Q: The target is the YbaK/EbsC family protein from Candidatus Jordarchaeia archaeon, and the binder is a small designed protein.
Target sequence: MSGVKRIKKILENQNIPAEIIELNVKTATSEQAAVALGISTSQIAKSLLLVNESMKPFLVIAPGDKKVDKKRLAEITSSKKVNFADAKLIEEFTGFPMGGVPPFGHINELTTFIDQGLLKHEKVYASGGSDNSLMVIDPKVLIKVTKGRVVDVCI
Starting binder sequence: DDDDDDEDDTEFERAVKIILKRQFRIVERQLIALNIRLIQLRKDKNADSEVISEVEKIIDYLSKIQYAIIEKAAEYNLMYGPFGFAVSDTD

Predicted structure:
């Protein structure tokens, strides 16, 4: 089952109020996606997978115009150090390819943090399960679905 | 901007990261410019369909290069993407 189809099925089965939109241009960055959509990069919700020294994964949902503060995340998770997962680990933990990781629907349960900066928007734009599909969703719904902890972890 | 924890990086790894970040930005800017142009061409009723097709081919080629850079960057713990990468936000 494709990643997009998997996400659509989850949205239907759980009655999640979100919309999947497919783009007709390829986007590999938040800037590319924002241009294609005519929106601000701050409305992009990035799904960033990090791992600590013990290879424990943490998912951070972050605004497209911000970076994860690795030192802050290490403090919050009581880790010595966190680094971004490589493409192989991303696929292994999430079941989605690099560039197409949605904020939920992963093959493994992931400890999830949501940066508070996303809450200023009525809607945010996340991956729909591929690098050319989007999920348009209310960040409050996103928090509920992910059971994510709202934190200040971006700079 | 590289104030994250780079203490584990060797001098070689730092140099490769700088090159990869720079090459990624160059390709990214080219793709952004071409996508803007493609949107304009698709709205222009007088646009030549063969020109649109050639722009689409160039975008496809550059996209493949960008993803090759992404794959190499991941080996150095540099991640890029619209919805799952933080490093595209660094200088």
All the structures and outcomes discussed here are computed; none is an experimental measurement. The first variant is Leu31Asp/Ser88His, with one swap in the binder's first helix and one in its C-terminal loop. How does it compare with the starting design?

A: It is a poorer predicted binder, so the starting design stays the reference. There, binder Leu31 only grazes target Gln32, and Ser88 has no lasting contact. The variant's modelled pose is too uncertain to show what Asp31 or His88 does. One possible factor is that Asp31 puts a charge where a greasy side chain had been, but the contacts cannot confirm it.

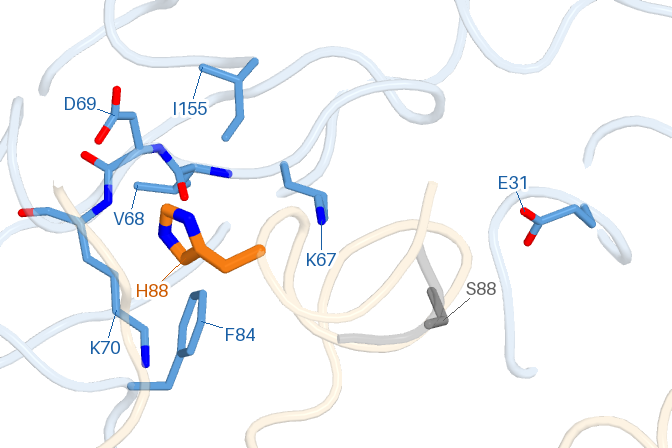
Ser88His on the binder, old side chain gray and new one orange, laid onto the earlier pose near target Lys67, Lys70 and Phe84 in blue. Dashes in these pictures mark polar contacts in a single prediction; the discussion ignores those that don't recur across predictions.

Q: What about Ile32Phe/Gly84Asn, in the first helix and the C-terminal loop?

A: This variant ranks lower, and neither swap is kept. In the reference, binder Ile32 lies against target Glu31, Gln32 and Val35, while Gly84 lightly meets Lys46 and Leu48. The new pose is again too unsure to read. Both replacements are bulkier than the originals, so crowding may contribute, though the two effects cannot be separated.

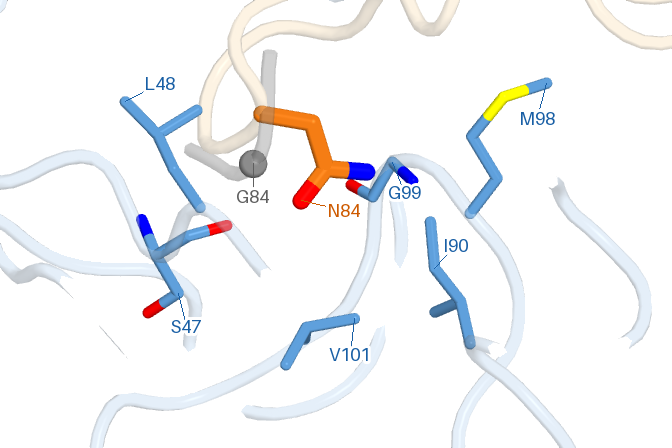
Gly84Asn on the binder, with target Ser47, Leu48, Met98 and Gly99 nearby.

Q: And Asp5Glu/Ala86Ile, with both positions in loops?

A: It is predicted to be tolerated, with no real change in rank, so the reference stays as it was. Binder residue 5 has no steady target contact as either acid. Ala86 only skims target Lys46, Leu48 and Lys67, whereas Ile86 settles against Leu48 and Phe84. The larger greasy side chain probably explains that added contact, but it brings no clear gain in predicted affinity.

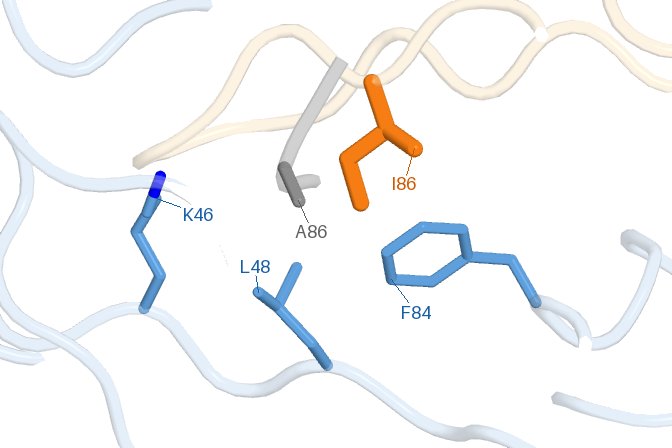
Ala86Ile on the binder, beside target Lys46, Leu48 and Phe84.

Q: Next is Asp3Pro/Tyr80Asn, one swap near the N-terminus and one in the C-terminal loop.

A: The pair is predicted to be advantageous and becomes the new reference. Binder Asp3 had only brushed target Lys71; Pro3 rests against Lys67 and Ile155. Tyr80 had lightly met Met98, while Asn80 sits against Phe84 and its side chain hydrogen-bonds to the backbone of Ala85. Elsewhere, binder Asp4 and Asp6 gain salt bridges with target Lys67 and Lys81, and Tyr67 now touches Asp131. Asparagine's small, polar side chain may suit this spot, but the gain belongs to the pair.

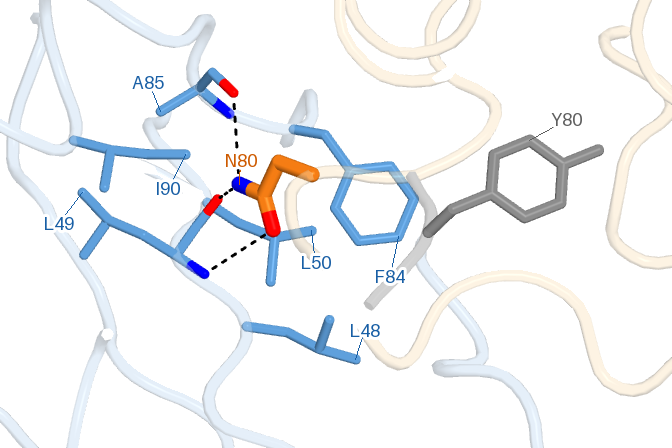
Tyr80Asn on the binder, the old binder laid onto the new pose, near target Leu49, Phe84 and Ala85.

Q: With those two in place, how does Asp2Ser/Gly84Trp do?

A: It is inferior by the score, and the reference is unchanged. Binder Asp2 had a slight contact with target Lys67, which Ser2 loses. Trp84 gains packing against Leu48, where Gly84 had merely skimmed Lys46. That extra contact does not rescue the predicted rank. Tryptophan's bulk may be awkward here, as asparagine's may have been, though position 84 has never been changed alone.

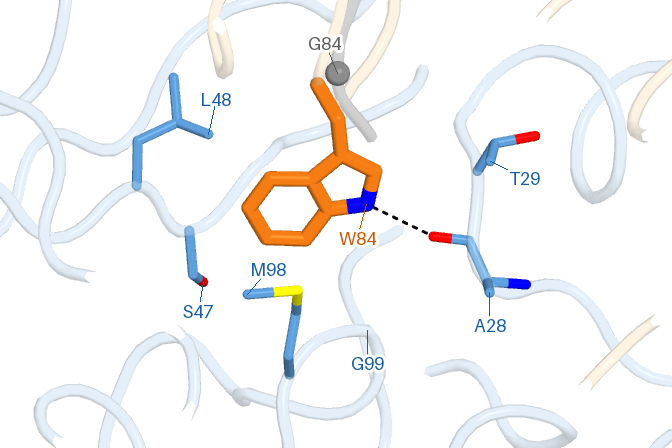
Gly84Trp on the binder, with target Ala28, Ser47, Leu48 and Gly99 drawn.

Q: Then a triple change in the C-terminal loop: Asn80Phe/Phe83Gly/Ala86Gly.

A: Predicted affinity is lower, and none of the three is carried forward. Binder Phe80 loses the contacts Asn80 made with target Phe84 and Ala85, and only grazes Thr29. Phe83 had lain against Thr29, Ser30, Ala33, Ile44, Lys46 and Ser127; Gly83 keeps only backbone-to-backbone hydrogen bonds, with Ala28 and Gly99. Gly86 gives up Ala86's packing on Lys66 and Lys67. Losing a large aromatic side chain at 83 is a likely contributor, but the whole pose shifts, which blurs the comparison.

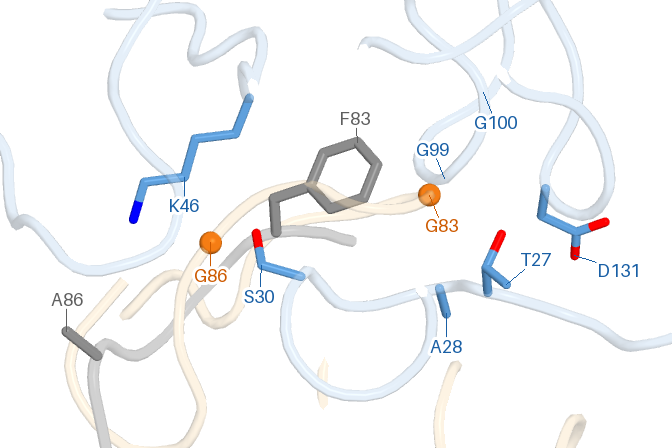
Phe83Gly and Ala86Gly on the binder, the old binder laid onto the new pose, near target Ala28, Ser30, Lys46 and Gly99.

Q: Does Ile32Arg/Leu78Phe change the picture?

A: It is predicted to be strongly damaging, so the reference holds. Binder Ile32 again starts against target Glu31, Gln32 and Val35, and Leu78 has a faint contact with Phe84. No trustworthy pose emerges for the variant. Arginine is long and charged where isoleucine is compact and greasy, a plausible reason for trouble, but Leu78Phe may share the blame.

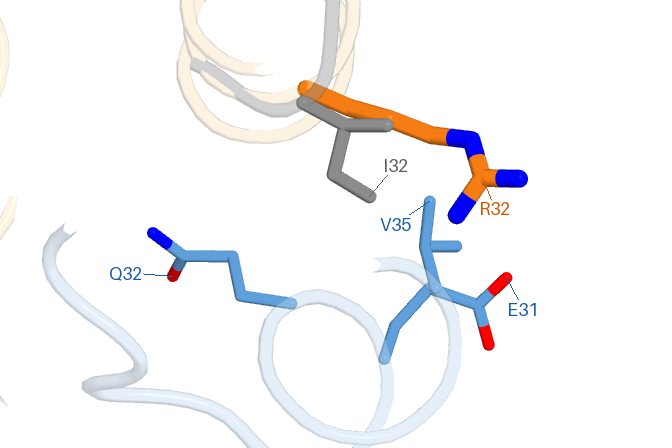
Ile32Arg on the binder, laid onto the earlier pose beside target Glu31, Gln32 and Val35.

Q: What happens with Leu78Ile/Pro82Ala, both in the C-terminal loop?

A: This variant ranks higher and becomes the reference. Binder Ile78 touches target Phe84 as faintly as Leu78 did. Pro82 had sat against Gly99; Ala82 instead lies against Ser47, Ile90 and Val101, and its backbone hydrogen-bonds with the backbones of Ser47, Gly99, Gly100 and Val101. Phe83 gains a similar backbone link to Ser47, and Gly84's backbone gains one to Ser30. Ser63 loses its packing on Lys26. Alanine's small size may allow this close approach.

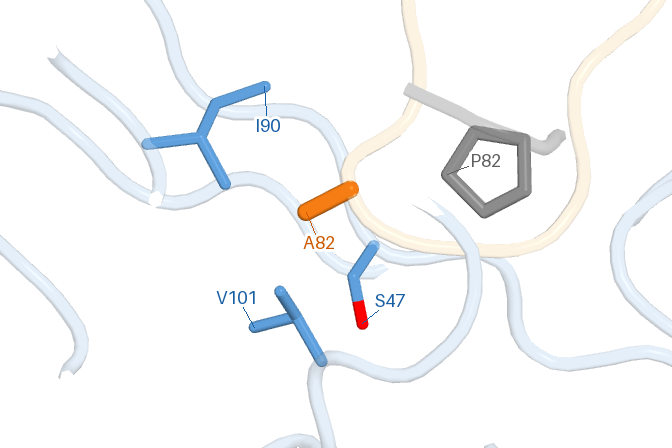
Pro82Ala on the binder, the old binder laid onto the new pose, with target Ser47, Ile90 and Val101.

Q: Now Glu28Asp/Ser63Thr/Glu71Asn, spread over the two helices.

A: Together they make a better predicted binder, and all three are kept. Binder Asp28 retains Glu28's hydrogen bond to target Thr29 and adds one to Gln32, though it no longer packs against Glu31. Thr63 lightly touches Lys26, as Ser63 did, and also Asp131. Glu71 had packed on Ala87 and Met98; Asn71's side chain hydrogen-bonds to the backbone of Ala87. There are costs: binder Lys21 now sits near the like-charged Lys67, and Ser88 leaves Lys67. Shorter polar side chains may suit 28 and 71, but no swap is isolated.

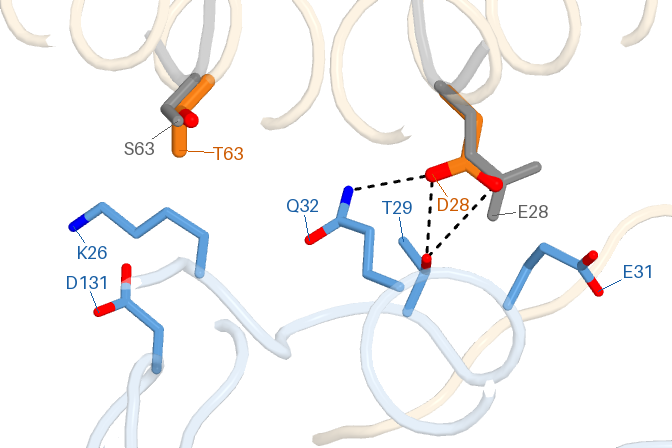
Glu28Asp and Ser63Thr on the binder, near target Lys26, Thr29, Gln32 and Asp131.

Q: How does Ile39Val/Asn77Ser/Ala82Gln fare, with one helix swap and two in the loop?

A: It ranks far lower, and the reference stays. Binder Val39 has a weaker hold on target Val25 than Ile39. Ser77 keeps hydrogen bonds to Lys70 and Asn83 but loses packing on Lys70 and the side-chain bond to Phe84's backbone. Gln82 packs on Ser47, Leu48 and Val101, yet loses the backbone pairing with Gly99, Gly100 and Val101. Nearby, Asn80 loses its contacts with Leu48 and Leu49. Glutamine's extra bulk may disturb the close fit around 82, though the other swaps could also matter.

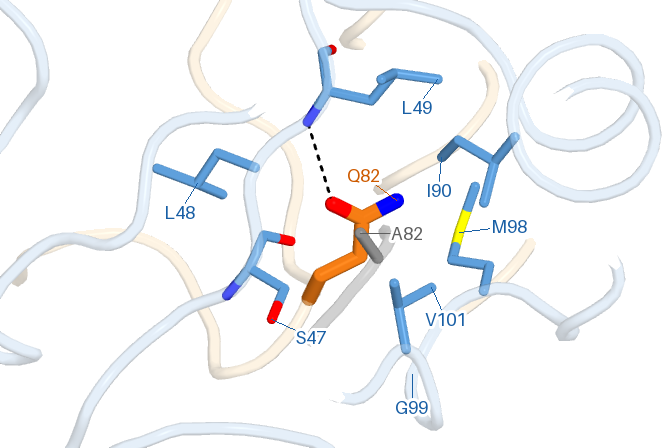
Ala82Gln on the binder, beside target Ser47, Leu48, Gly99 and Val101.

Q: And Ile18Arg/Met79Glu, in the first helix and the C-terminal loop?

A: The variant is predicted to be damaging, and neither swap is adopted. Binder residue 18 has no steady target contact before or after. Met79 had barely met target Phe84; Glu79 forms a salt bridge with Lys46, packs on Leu48, Lys67 and Phe84, and hydrogen-bonds through its side chain to Val68's backbone. Meanwhile Asp2 loses its salt bridge with Lys67, and Asn80 loses Leu48 and Leu49. The negative charge plausibly draws in Lys46, but those losses may offset the benefit.

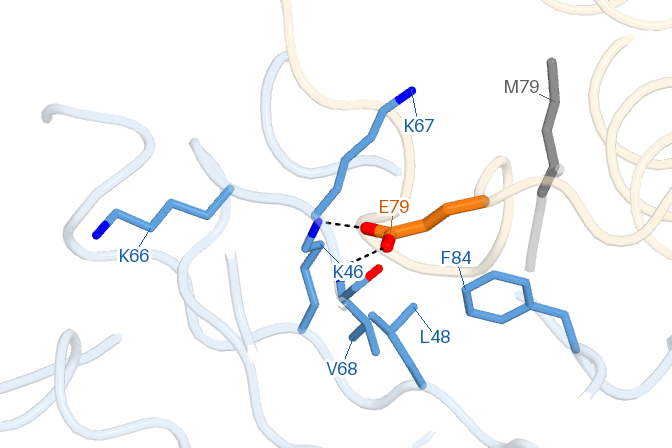
Met79Glu on the binder, with target Lys46, Leu48, Lys67, Val68 and Phe84.

Q: What does Leu31Ile/Asp91Ser do, in the first helix and at the C-terminus?

A: It is superior by the score and becomes the reference. Binder Leu31 had only skimmed target Gln32, and Ile31 packs against it more firmly. Residue 91 lacks a steady target contact as either aspartate or serine. The two side chains at 31 are similar in size and greasiness, so a subtle difference in shape may matter, but the contacts explain the gain only in part.

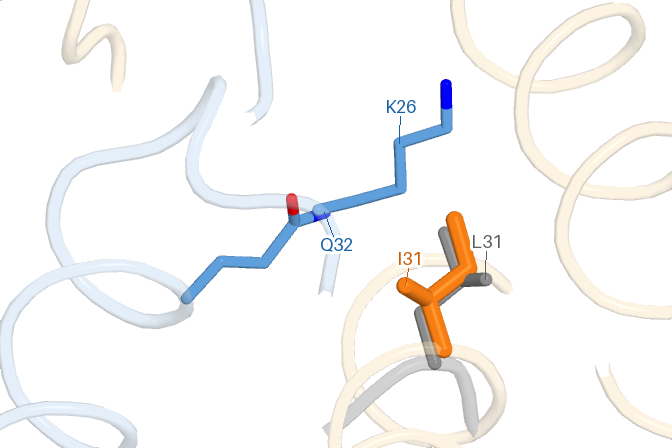
Leu31Ile on the binder, near target Lys26 and Gln32.

Q: Next, Asp28Leu/Ile59Asn, with one swap in each helix.

A: Predicted affinity is much lower, so Asp28 and Ile59 remain. Binder Leu28 packs on target Thr29, Glu31 and Gln32 but gives up Asp28's hydrogen bonds to Thr29 and Gln32. Asn59 loses Ile59's packing on Lys26. Asp60's salt bridge and Thr63's packing with that same lysine also vanish, as does Ile39's contact with Val25. Leucine cannot hydrogen-bond through its side chain, a likely part of the loss, but Ile59Asn cannot be excluded.

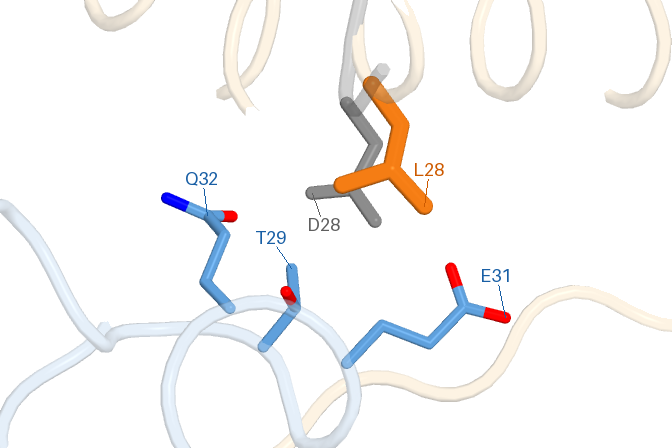
Asp28Leu on the binder, beside target Thr29, Glu31 and Gln32.

Q: And Val16Thr/Ile31Leu, both in the first helix?

A: This is a poorer predicted binder, and the reference is retained. Binder residue 16 has no steady target contact either way, and Leu31 still packs on target Gln32, as Ile31 does. Asn71 gains contact with Met98, while Leu38, Thr63 and Ala82 lose packing on Val25, Lys26 and Ser47. These losses fit the lower rank, but the contacts do not show which swap causes them.

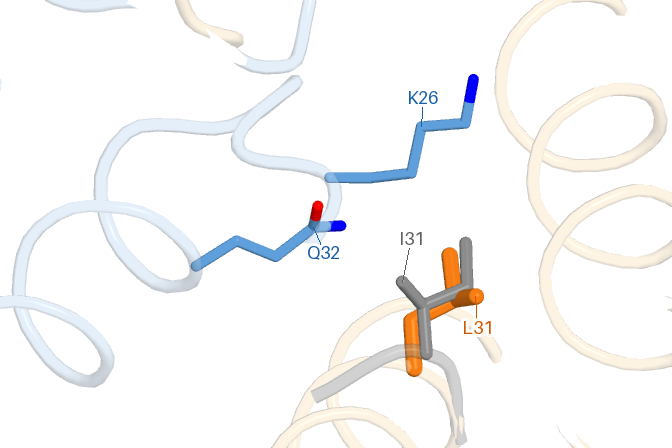
Ile31Leu on the binder, with target Lys26 and Gln32.

Q: How about Asp1Asn/Phe85Asp, at the N-terminus and in the C-terminal loop?

A: It is predicted to be tolerated, ranking level with the reference, which is kept. Binder Asp1's faint contact with target Ile155 disappears. Phe85 had lightly touched Ala28, Thr29 and Ser30; Asp85 forms a salt bridge with Lys46 and packs on Leu48. In exchange, Asp2 loses its salt bridge with Lys67, and Leu38 leaves Val25. Opposite charges suit the new bridge, but these gains and losses may roughly cancel.

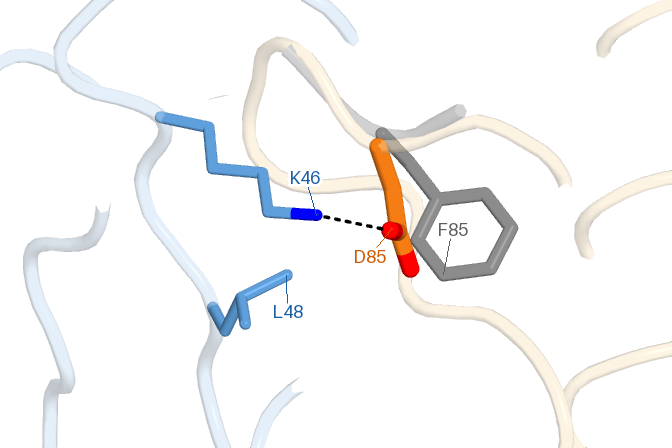
Phe85Asp on the binder, near target Lys46 and Leu48.

Q: Which design ranks highest overall, and what does it contain?

A: The Leu31Ile/Asp91Ser variant, which also carries Asp3Pro, Tyr80Asn, Leu78Ile, Pro82Ala, Glu28Asp, Ser63Thr and Glu71Asn. It ranks far above the starting design, with a confident modelled interface, though whether it really binds is unknown.
Final binder sequence: DDPDDDEDDTEFERAVKIILKRQFRIVDRQIIALNIRLIQLRKDKNADSEVISEVEKIIDYLTKIQYAIINKAAEYNIMNGAFGFAVSDTS

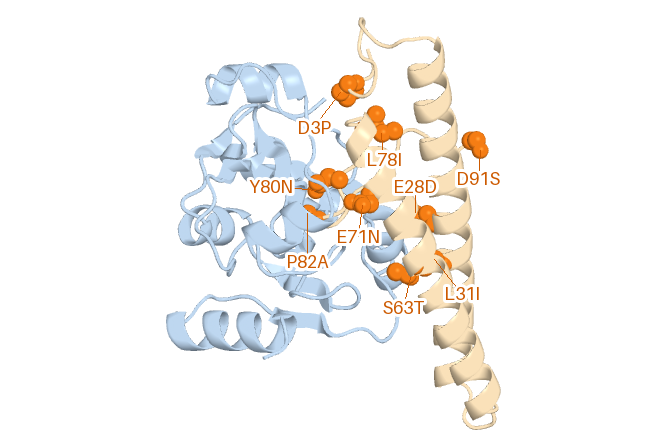
The whole final complex, target pale blue and binder pale orange, with side chains that differ from the start shown as orange spheres.

Q: What, then, does this target want from a binder?

A: The predictions favor a large aromatic at binder position 83, set among target Ile44, Lys46, Ser127 and Leu134. Beside it, they favor small residues: alanine at 82, where proline and glutamine rank lower, and glycine at 84, where asparagine and tryptophan appear only in losing variants. Asn77 and Asn80 supply polar contacts around Lys70, Asn83, Phe84 and Ala85.

On the first helix, a compact greasy residue suits 32, against Glu31, Gln32 and Val35; phenylalanine and arginine both appear in losing variants. Isoleucine is favored at 31, and a short acid at 28, facing Thr29 and Gln32. On the second helix, Ile59 and Asp60 both engage Lys26, and Asn71 meets Ala87's backbone. Near the N-terminus, acids at 2 and 4 pair with Lys67.

What to avoid is bulk at 82 or 84, loss of the aromatic at 83, and a greasy swap at 28. New contacts alone are no guarantee: Trp84 and Glu79 both gain some in variants that rank lower. Most swaps were tested in combination, so these remain leanings about positions, not proof of any single residue's effect.